Fitting a nanobody to a dienelactone hydrolase domain protein

This site asks a binder to handle two kinds of chemistry at once: leucines on a helix that offer hydrophobic packing, and neighbouring loops whose polar side chains and backbone need hydrogen-bond partners when covered. The target is a dienelactone hydrolase domain-containing protein from Acidobacteriota. All structures here are modelled, and every binding outcome is predicted from them rather than measured.

Target sequence: MSNIESMINASGVPSYLARPTGYGQFPGVLVCFEAFGLNDHIKKICALLAHEGYVAIAPDFYHRQPAPRVRSYDDLENTLKLAETLTDDDAMSDSRNAISYLKQQDFVQATQIGVVGFCLGGRLAFLIACRFPEIKAAVPFYGGRIATEGRFAGQTAIPLNEAESISAALLLFFGGQDANIPLEEVKQIDTRLKQLNKKSEVVVYPQAGHGFFCDERASYNAEAAHDAWARTRSFLRTMLVSTT

Starting nanobody: EVQLLESGGGLVQPGGSLRLSCAASGRTISLYIMGWFRQAPGKGREFVATINSGGTTTYYGDSVKGRFTISRDNSKNTAYLQMNSLRAEDTAVYYCAALGALFGNYRKPKDYSYWGQGTQVTVSS

Predicted structure:
């Protein structure tokens, strides 16, 4: 079964949309990109979610910036220059617009919305779960700076300090050899979520580093990526598709 | 583009100390995770130590933990490796390397984008 995929405008936010071809309504999933922007890897993730029966939307969080808004994986300096332009306030505003777009579509189950995010987008997925009570499920992949302020000046939230507000179930993935995200921070996140009695699971892949899910990079770890995807599929089915 | 130049290698007796320096040029190392690797004759590159871009988190290989200390001074664009209680098995060429802060596995040499030429450390009585 092929997907329907296109660029759309979510109240001024250019976004990539992927959805199943069948009739009826499907749960929605917001996809938050890595610092590299709305690239082929992120679009492929949207397509994988659509193949699994979700309407996936990935906002171009860099839409306020001049082109190019996508950087190659070997262009660290320009990637970080783009990432520093994205404030928490703008990311939350764009996410609200994308979620509202999903809720307005006759092919979306408006009460069944989740979020998945990677790297920079992993942090955003956690923060979205804190601030958007309609989110049922959140899946951060290697989200750094959840227990601290973000890397850049406009990223002043400390998402873990807002975790009491989470109503979503959470499934978080980390690499055990990720120098960006110390295992002490991962333990802090897990401990705090358990203290707050959140429905959460933290999974650490001991041999994986940062960006282990991206099969276009040297950082790819196939064993970790396949296990993480299998867990994500099961988790989203449980949290977003149940009750029929 | 980051260019890395190691210094401070040499001959030292067992139990002695050396401090290696890695001077960077071309770009500030504040954007990079810095690592040290070593290669003994006939062996592959072994992970020694890494330090995150802010200098707040460090990791060490099992064989050097407790004896070696990695540090950095971003204002001088330099990373350091303090090596104490040196042993014969520490004899190797030591390489400085830089890994983009958004990238990879700090233990895998292939994930590092930039490498120095190496400096020889010889531990012999």
């Amino acid at each position: 079964m092929s997907n329907i995929e296109s660029m759309i405008n979510a109240s001024g936010v250019p976004s990539y949309l992927a959805r199943p071809t069948g009739y009826g309504q499907f749960p929605g999933v917001l996809v938050c990109f890595e610092a590299f922007g709305l690239n082929d890897h992120i679009k492929k993730i949207c397509a994988l979610l659509a193949h699994e029966g979700y309407v996936a939307i990935a906002p171009d969080f860099y839409h306020r910036q001049p082109a190019p808004r996508v950087r190659s994986y070997d262009d660290l300096e320009n990637t970080l220059k783009l990432a520093e332009t994205l404030t928490d306030d703008d990311a939350m505003s764009d996410s609200r617009n994308a979620i509202s777009y999903l809720k307005q579509q006759d092919f979306v189950q408006a009460t069944q919305i989740g979020v998945v995010g990677f790297c920079l987008g992993g942090r955003l997925a956690f923060l979205i779960a804190c601030r958007f009570p309609e989110i049922k499920a959140a899946v951060p992949f290697y989200g750094g700076r959840i227990a601290t302020e973000g890397r850049f000046a406009g990223q002043t939230a400390i998402p873990l300090n807002e975790a009491e507000s989470i109503s979503a179930a959470l499934l978080l993935f980390f690499g055990g050899q990720d120098a960006n995200i110390p295992l002490e921070e991962v333990k802090q996140i897990d401990t705090r979520l358990k203290q707050l009695n959140k429905k959460s699971e933290v999974v650490v892949y001991p041999q994986a580093g940062h960006g282990f899910f991206c099969d276009e990079r040297a950082s790819y770890n196939a064993e970790a990526a396949h296990d993480a995807w299998a867990r994500t599929r099961s988790f989203l089915r449980t949290m977003l598709v149940s009750t029929t | 583009e980051v260019q890395l130049l190691e210094s401070g290698g040499g001959l030292v007796q067992p139990g002695g100390s050396l401090r290696l320096s890695c001077a960077a040029s071309g770009r500030t190392i504040s954007l990079y995770i810095m690592g040290w690797f070593r290669q003994a004759p006939g062996k592959g590159r072994e992970f020694v130590a890494t330090i995150n871009s802010g200098g707040t988190t460090t990791y060490y290989g099992d064989s050097v933990k407790g004896r070696f200390t990695i540090s950095r001074d971003n204002s001088k664009n330099t990373a350091y490796l303090q090596m104490n209680s040196l042993r014969a098995e520490d004899t190797a060429v030591y390489y400085c390397a830089a890994l983009g802060a958004l990238f990879g596995n700090y233990r895998k040499p292939k994930d590092y984008s930039y490498w120095g030429q190496g400096t020889q450390v010889t531990v012999s009585s």

Numbering is sequential along each chain, with no antibody scheme. Initially, binder L31 and Y32 in CDR1 and L102 in CDR3 lie against the target's leucines, while binder G104, N105 and Y106 hydrogen-bond to its loops. Each design is compared with the parent sequence, meaning the best so far.

With Y106K, predicted binding is much weaker. This CDR3 tyrosine pairs its backbone with that of target Q177 and rests against Q177 and A179. The lysine variant has no reliable pose, but a flexible, charged chain is plausibly a poor substitute for a flat ring here.

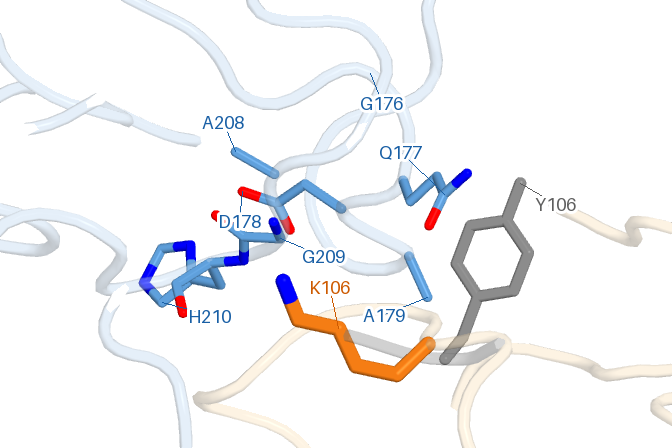
Y106K is overlaid on the parent's pose near target Q177 and A179, with the old side chain gray, the new one orange and target residues blue. Only one of the repeated predictions is pictured each time, with dashes for its possible hydrogen bonds; the text goes by what most predictions agree on, which may be fewer bonds.

S53N+R107F scores far below the parent sequence. Binder S53 in CDR2 only grazes target R151, while R107 in CDR3 leans on target Q177. The model cannot place the variant with confidence, and either mutation could be responsible.

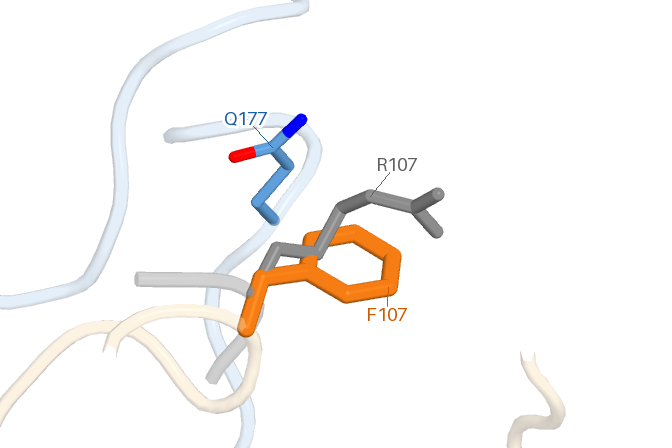
R107F is shown with target Q177.

Y59K sends computed binding sharply down. This CDR2 tyrosine only brushes target D178, A179, P182 and L183, and the variant's pose is uncertain. Such light contacts do not explain so large a loss.

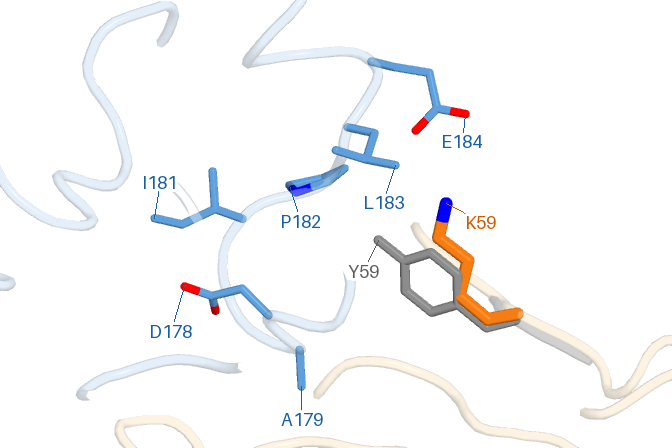
Y59K appears beside target D178, A179, P182 and L183.

I33V leaves predicted binding about the same. Both side chains at this CDR1 position sit against target A179, so isoleucine's extra carbon seems dispensable. The parent sequence keeps I33.

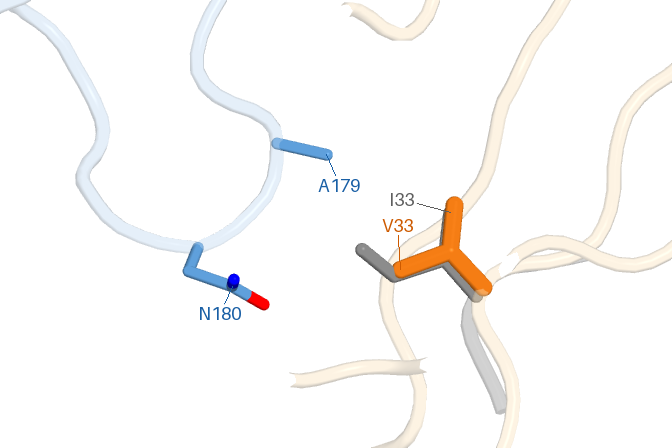
I33V is shown near target A179 and N180.

G100V is expected to be a far weaker binder. The CDR3 glycine hardly reaches target L76, and the valine version yields no dependable pose. The loop may need glycine's small size or backbone freedom.

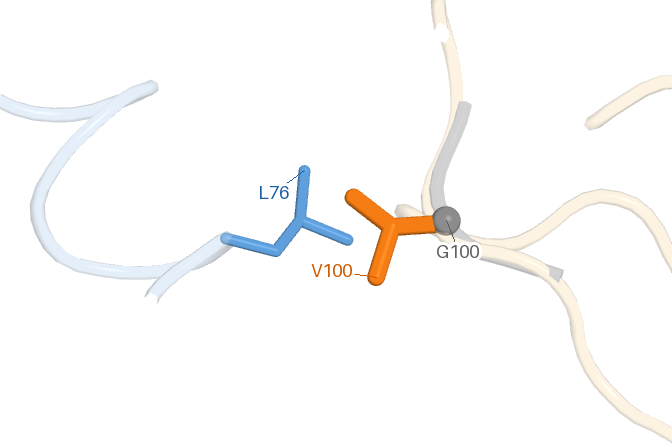
G100V is overlaid on the parent's pose beside target L76.

For S30T, computed binding is essentially unchanged. The CDR1 serine skims target R151 and the threonine makes no consistent contact, as might be expected at the edge of an interface. The mutation is not kept.

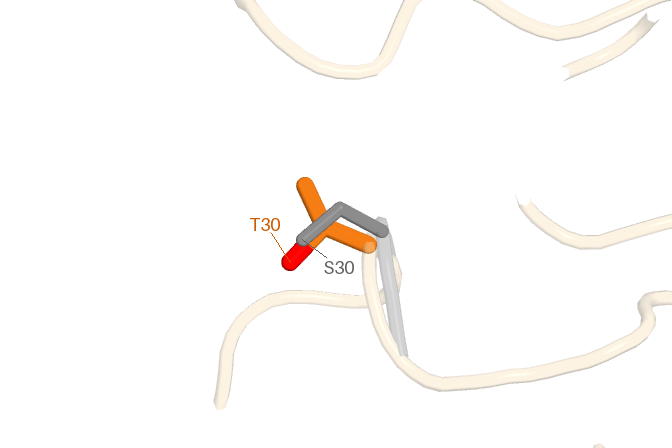
S30T is shown with no target residue close enough to draw.

With T57S, predicted binding is stronger. The CDR2 threonine presses against target P182, whereas serine makes only glancing contact. Removing the methyl group may relieve crowding against the rigid proline, though the contacts alone do not establish that. This design becomes the parent sequence.

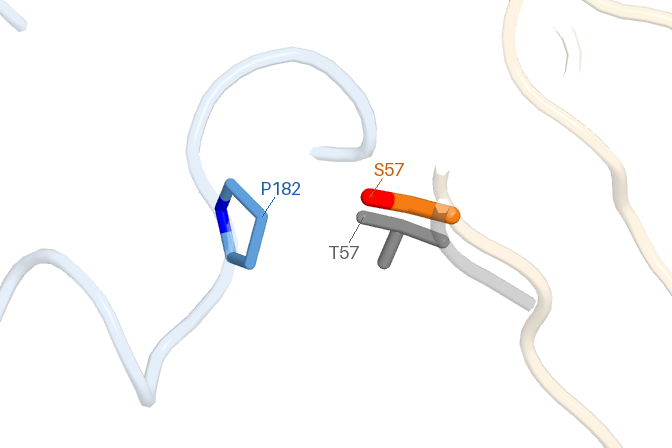
T57S is shown next to target P182.

L31N+L102F scores far below the new parent. Binder L31 lies against target L76, E77 and L80, and asparagine retains only L80. At binder position 102, phenylalanine keeps target L80 but trades F36 and L76 for C119 and R151, and its backbone hydrogen bond moves from target N180 to R217. Elsewhere, binder R27 gains contact with target E77, and binder F103 loses its packing against target R217. Both mutated positions give up hydrophobic partners, a likely cost that cannot be divided between them.

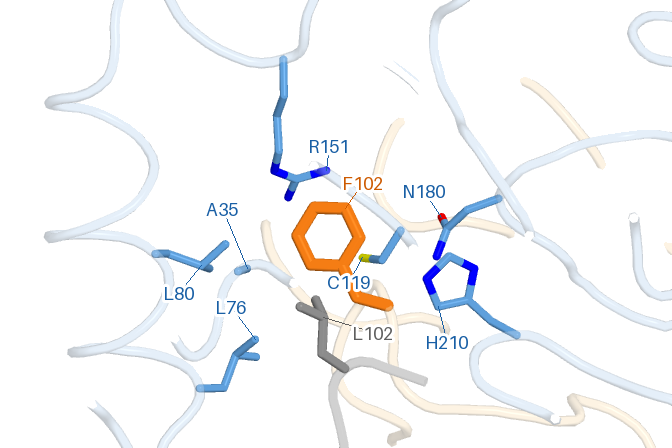
L102F is shown among target L76, L80, C119, R151 and N180.

With I33V+L102F, computed binding goes down steeply. In the parent, binder I33 meets target A179 and L102 nestles among target F36, L76 and L80, but the variant has no trustworthy pose. Since I33V alone was neutral earlier, suspicion falls on the larger, flatter phenylalanine, although L102F is never tested alone.

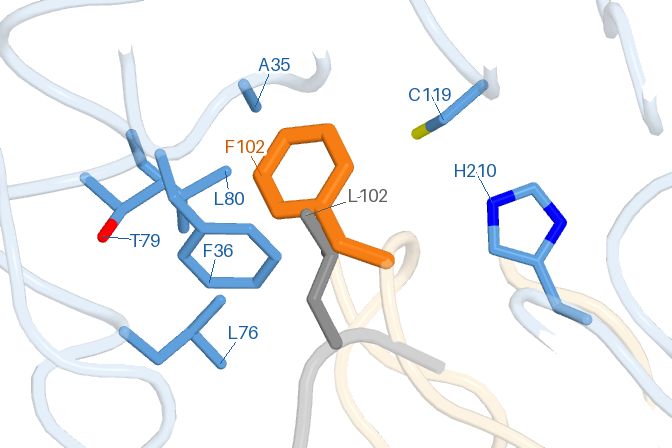
L102F appears with target F36, L76, T79 and L80.

I33V+S53T scores above the parent sequence, and both mutations are carried forward. Binder V33 still rests on target A179, T53 touches target R151 as lightly as serine did, and binder L31 loses target L80, so the contacts offer no clear explanation. Threonine's branching might steady CDR2, but this comparison supports only the pair.

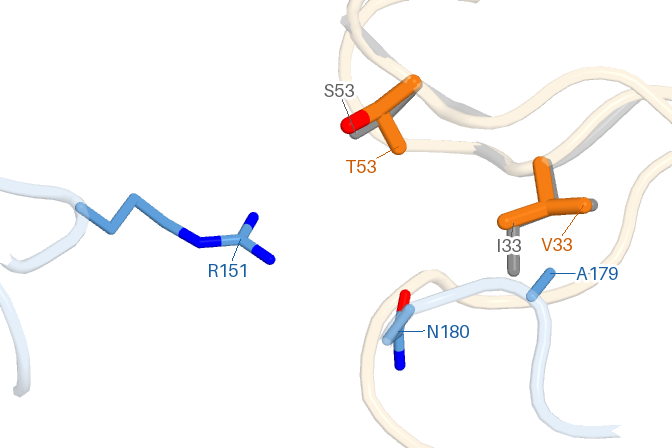
I33V+S53T is shown with target R151, A179 and N180.

A101F makes predicted binding weaker. This CDR3 position keeps its backbone hydrogen bond to target N180, and the ring adds packing against target L76, L80, R151 and N180. Binder L31 exchanges target E77 for L80, and binder F103 picks up target Y73. Added contact is not necessarily favorable: the ring may crowd the loop or shield polar groups from water without giving them partners.

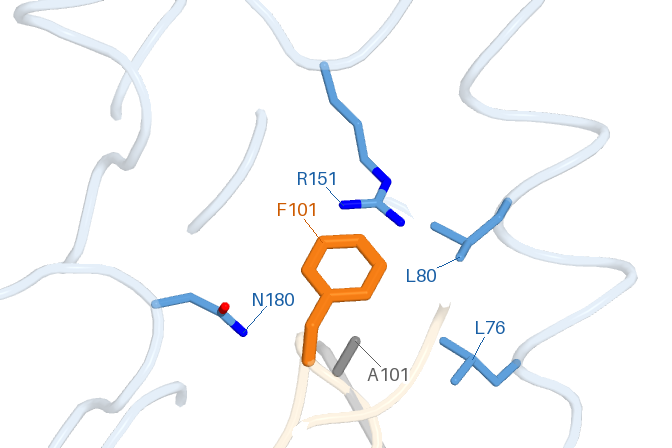
A101F is shown among target L76, L80, R151 and N180.

With F103S, computed binding goes up. In the current parent, this CDR3 phenylalanine only skirts target F36, Y73, H210, R217 and S219, whereas serine hydrogen-bonds to R217. The backbone of binder L102 also gains a bond to R217, and target N180 acquires packing from binder N52 and a backbone bond from T53. Replacing a loosely held ring with a small polar group probably lets the loops seat better. This design becomes the parent sequence.

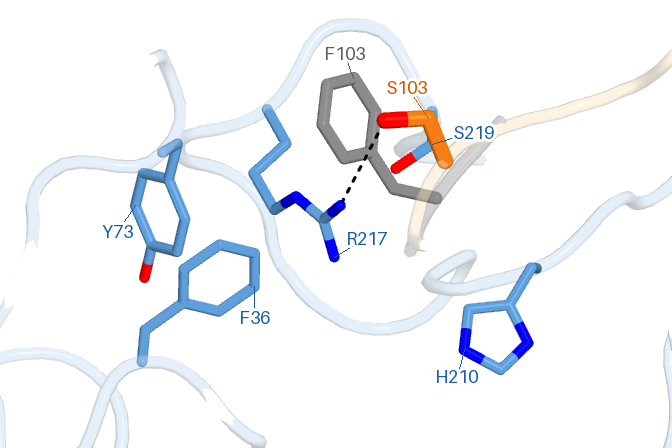
F103S appears with target F36, Y73, H210, R217 and S219.

N52R+T53S is expected to be a much weaker binder. In the parent, binder N52 fits against target A179 and N180, while T53 hydrogen-bonds to N180 through both backbone and side chain. The variant cannot be placed reliably. Arginine may be too long for this spot, but its effect cannot be separated from the loss of threonine.

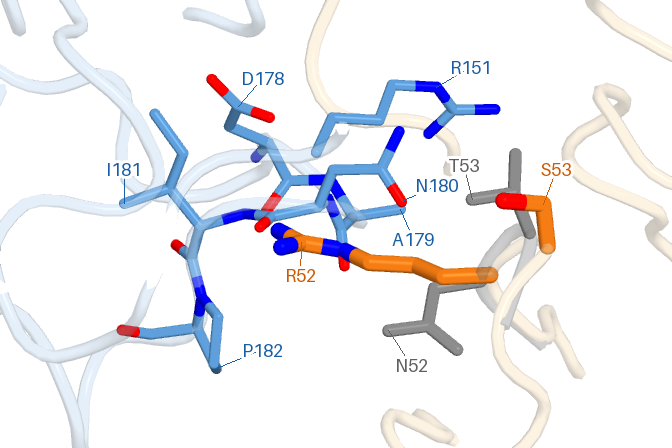
N52R+T53S is overlaid on the parent's pose near target R151, A179 and N180.

For Y106R, predicted binding is far weaker. Arginine preserves the backbone pairing with target Q177 and the packing against Q177 and A179, and adds hydrogen bonds to the backbone of target G176, Q177 and D178, but loses tyrosine's packing against D178. Binder R27 gains a salt bridge to target E77 and binder S57 meets target P182. Meanwhile, binder L31 leaves E77, and target N180 loses the N52 packing and the T53 backbone bond. Together with Y106K, this suggests that the ring supports the interface in a way long, positive side chains do not.

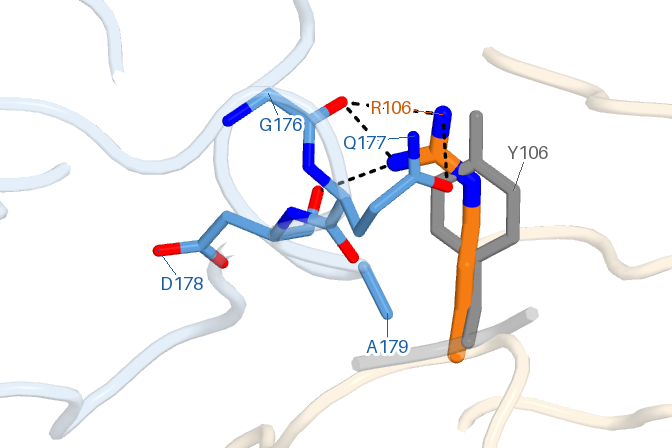
Y106R is shown beside target G176, Q177, D178 and A179.

A101R scores far below the parent sequence. Arginine forms a salt bridge with target D74, but target N180 loses both its hydrogen bond to this position's backbone and its packing with binder N52. As with A101F, the likely difficulty is a large side chain where a small one fits.

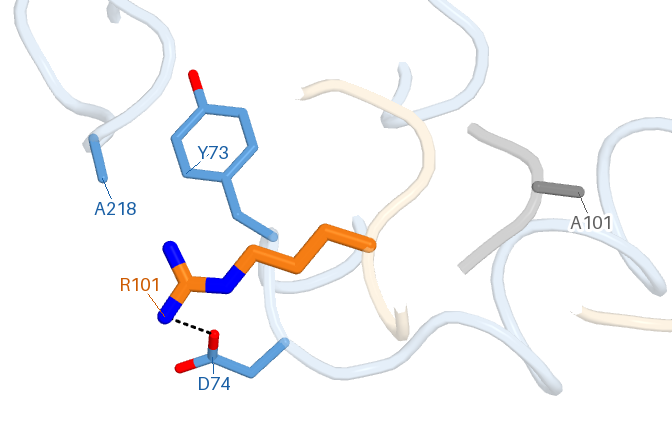
A101R is shown near target Y73, D74 and A218, with the parent overlaid on the new pose.

The best design overall is I33V+S53T+T57S+F103S. Its predicted binding is far stronger than the starting nanobody's, and its interface is modelled with confidence.

Final nanobody: EVQLLESGGGLVQPGGSLRLSCAASGRTISLYVMGWFRQAPGKGREFVATINTGGTSTYYGDSVKGRFTISRDNSKNTAYLQMNSLRAEDTAVYYCAALGALSGNYRKPKDYSYWGQGTQVTVSS

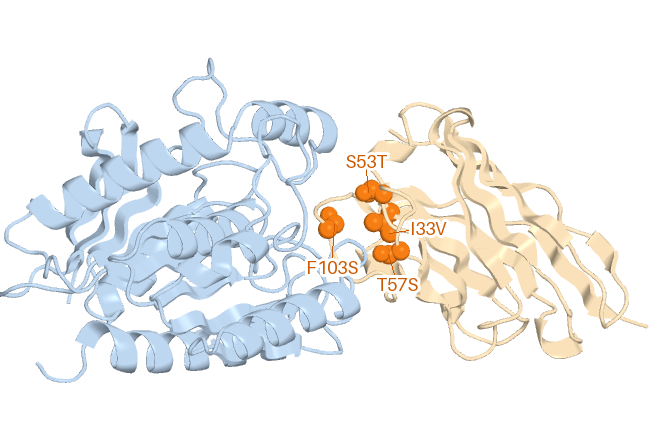
The final complex has the target in pale blue and the binder in pale orange, with side chains that differ from the start as orange spheres.

On the hydrophobic side of this site, the predictions favor leucine at binder position 102 against target F36, L76, T79 and L80, with binder L31 and Y32 also covering L76. Along the target loop from Q177 to N180, they favor tyrosines at binder positions 59 and 106, a modest aliphatic residue at 33, and compact N52, T53 and A101 around N180. Serine is preferred at binder 103, where it bonds to target R217, and at 57 near target P182. Binder G104, N105 and K110 supply further hydrogen bonds, though alternatives there are untested.

The predictions argue against extra bulk at binder positions 100 and 101, and probably 102, and against replacing Y59 or Y106 with a long, positive side chain. They favor preserving the contacts around target N180 over trading them for a new salt bridge or extra hydrogen bonds elsewhere.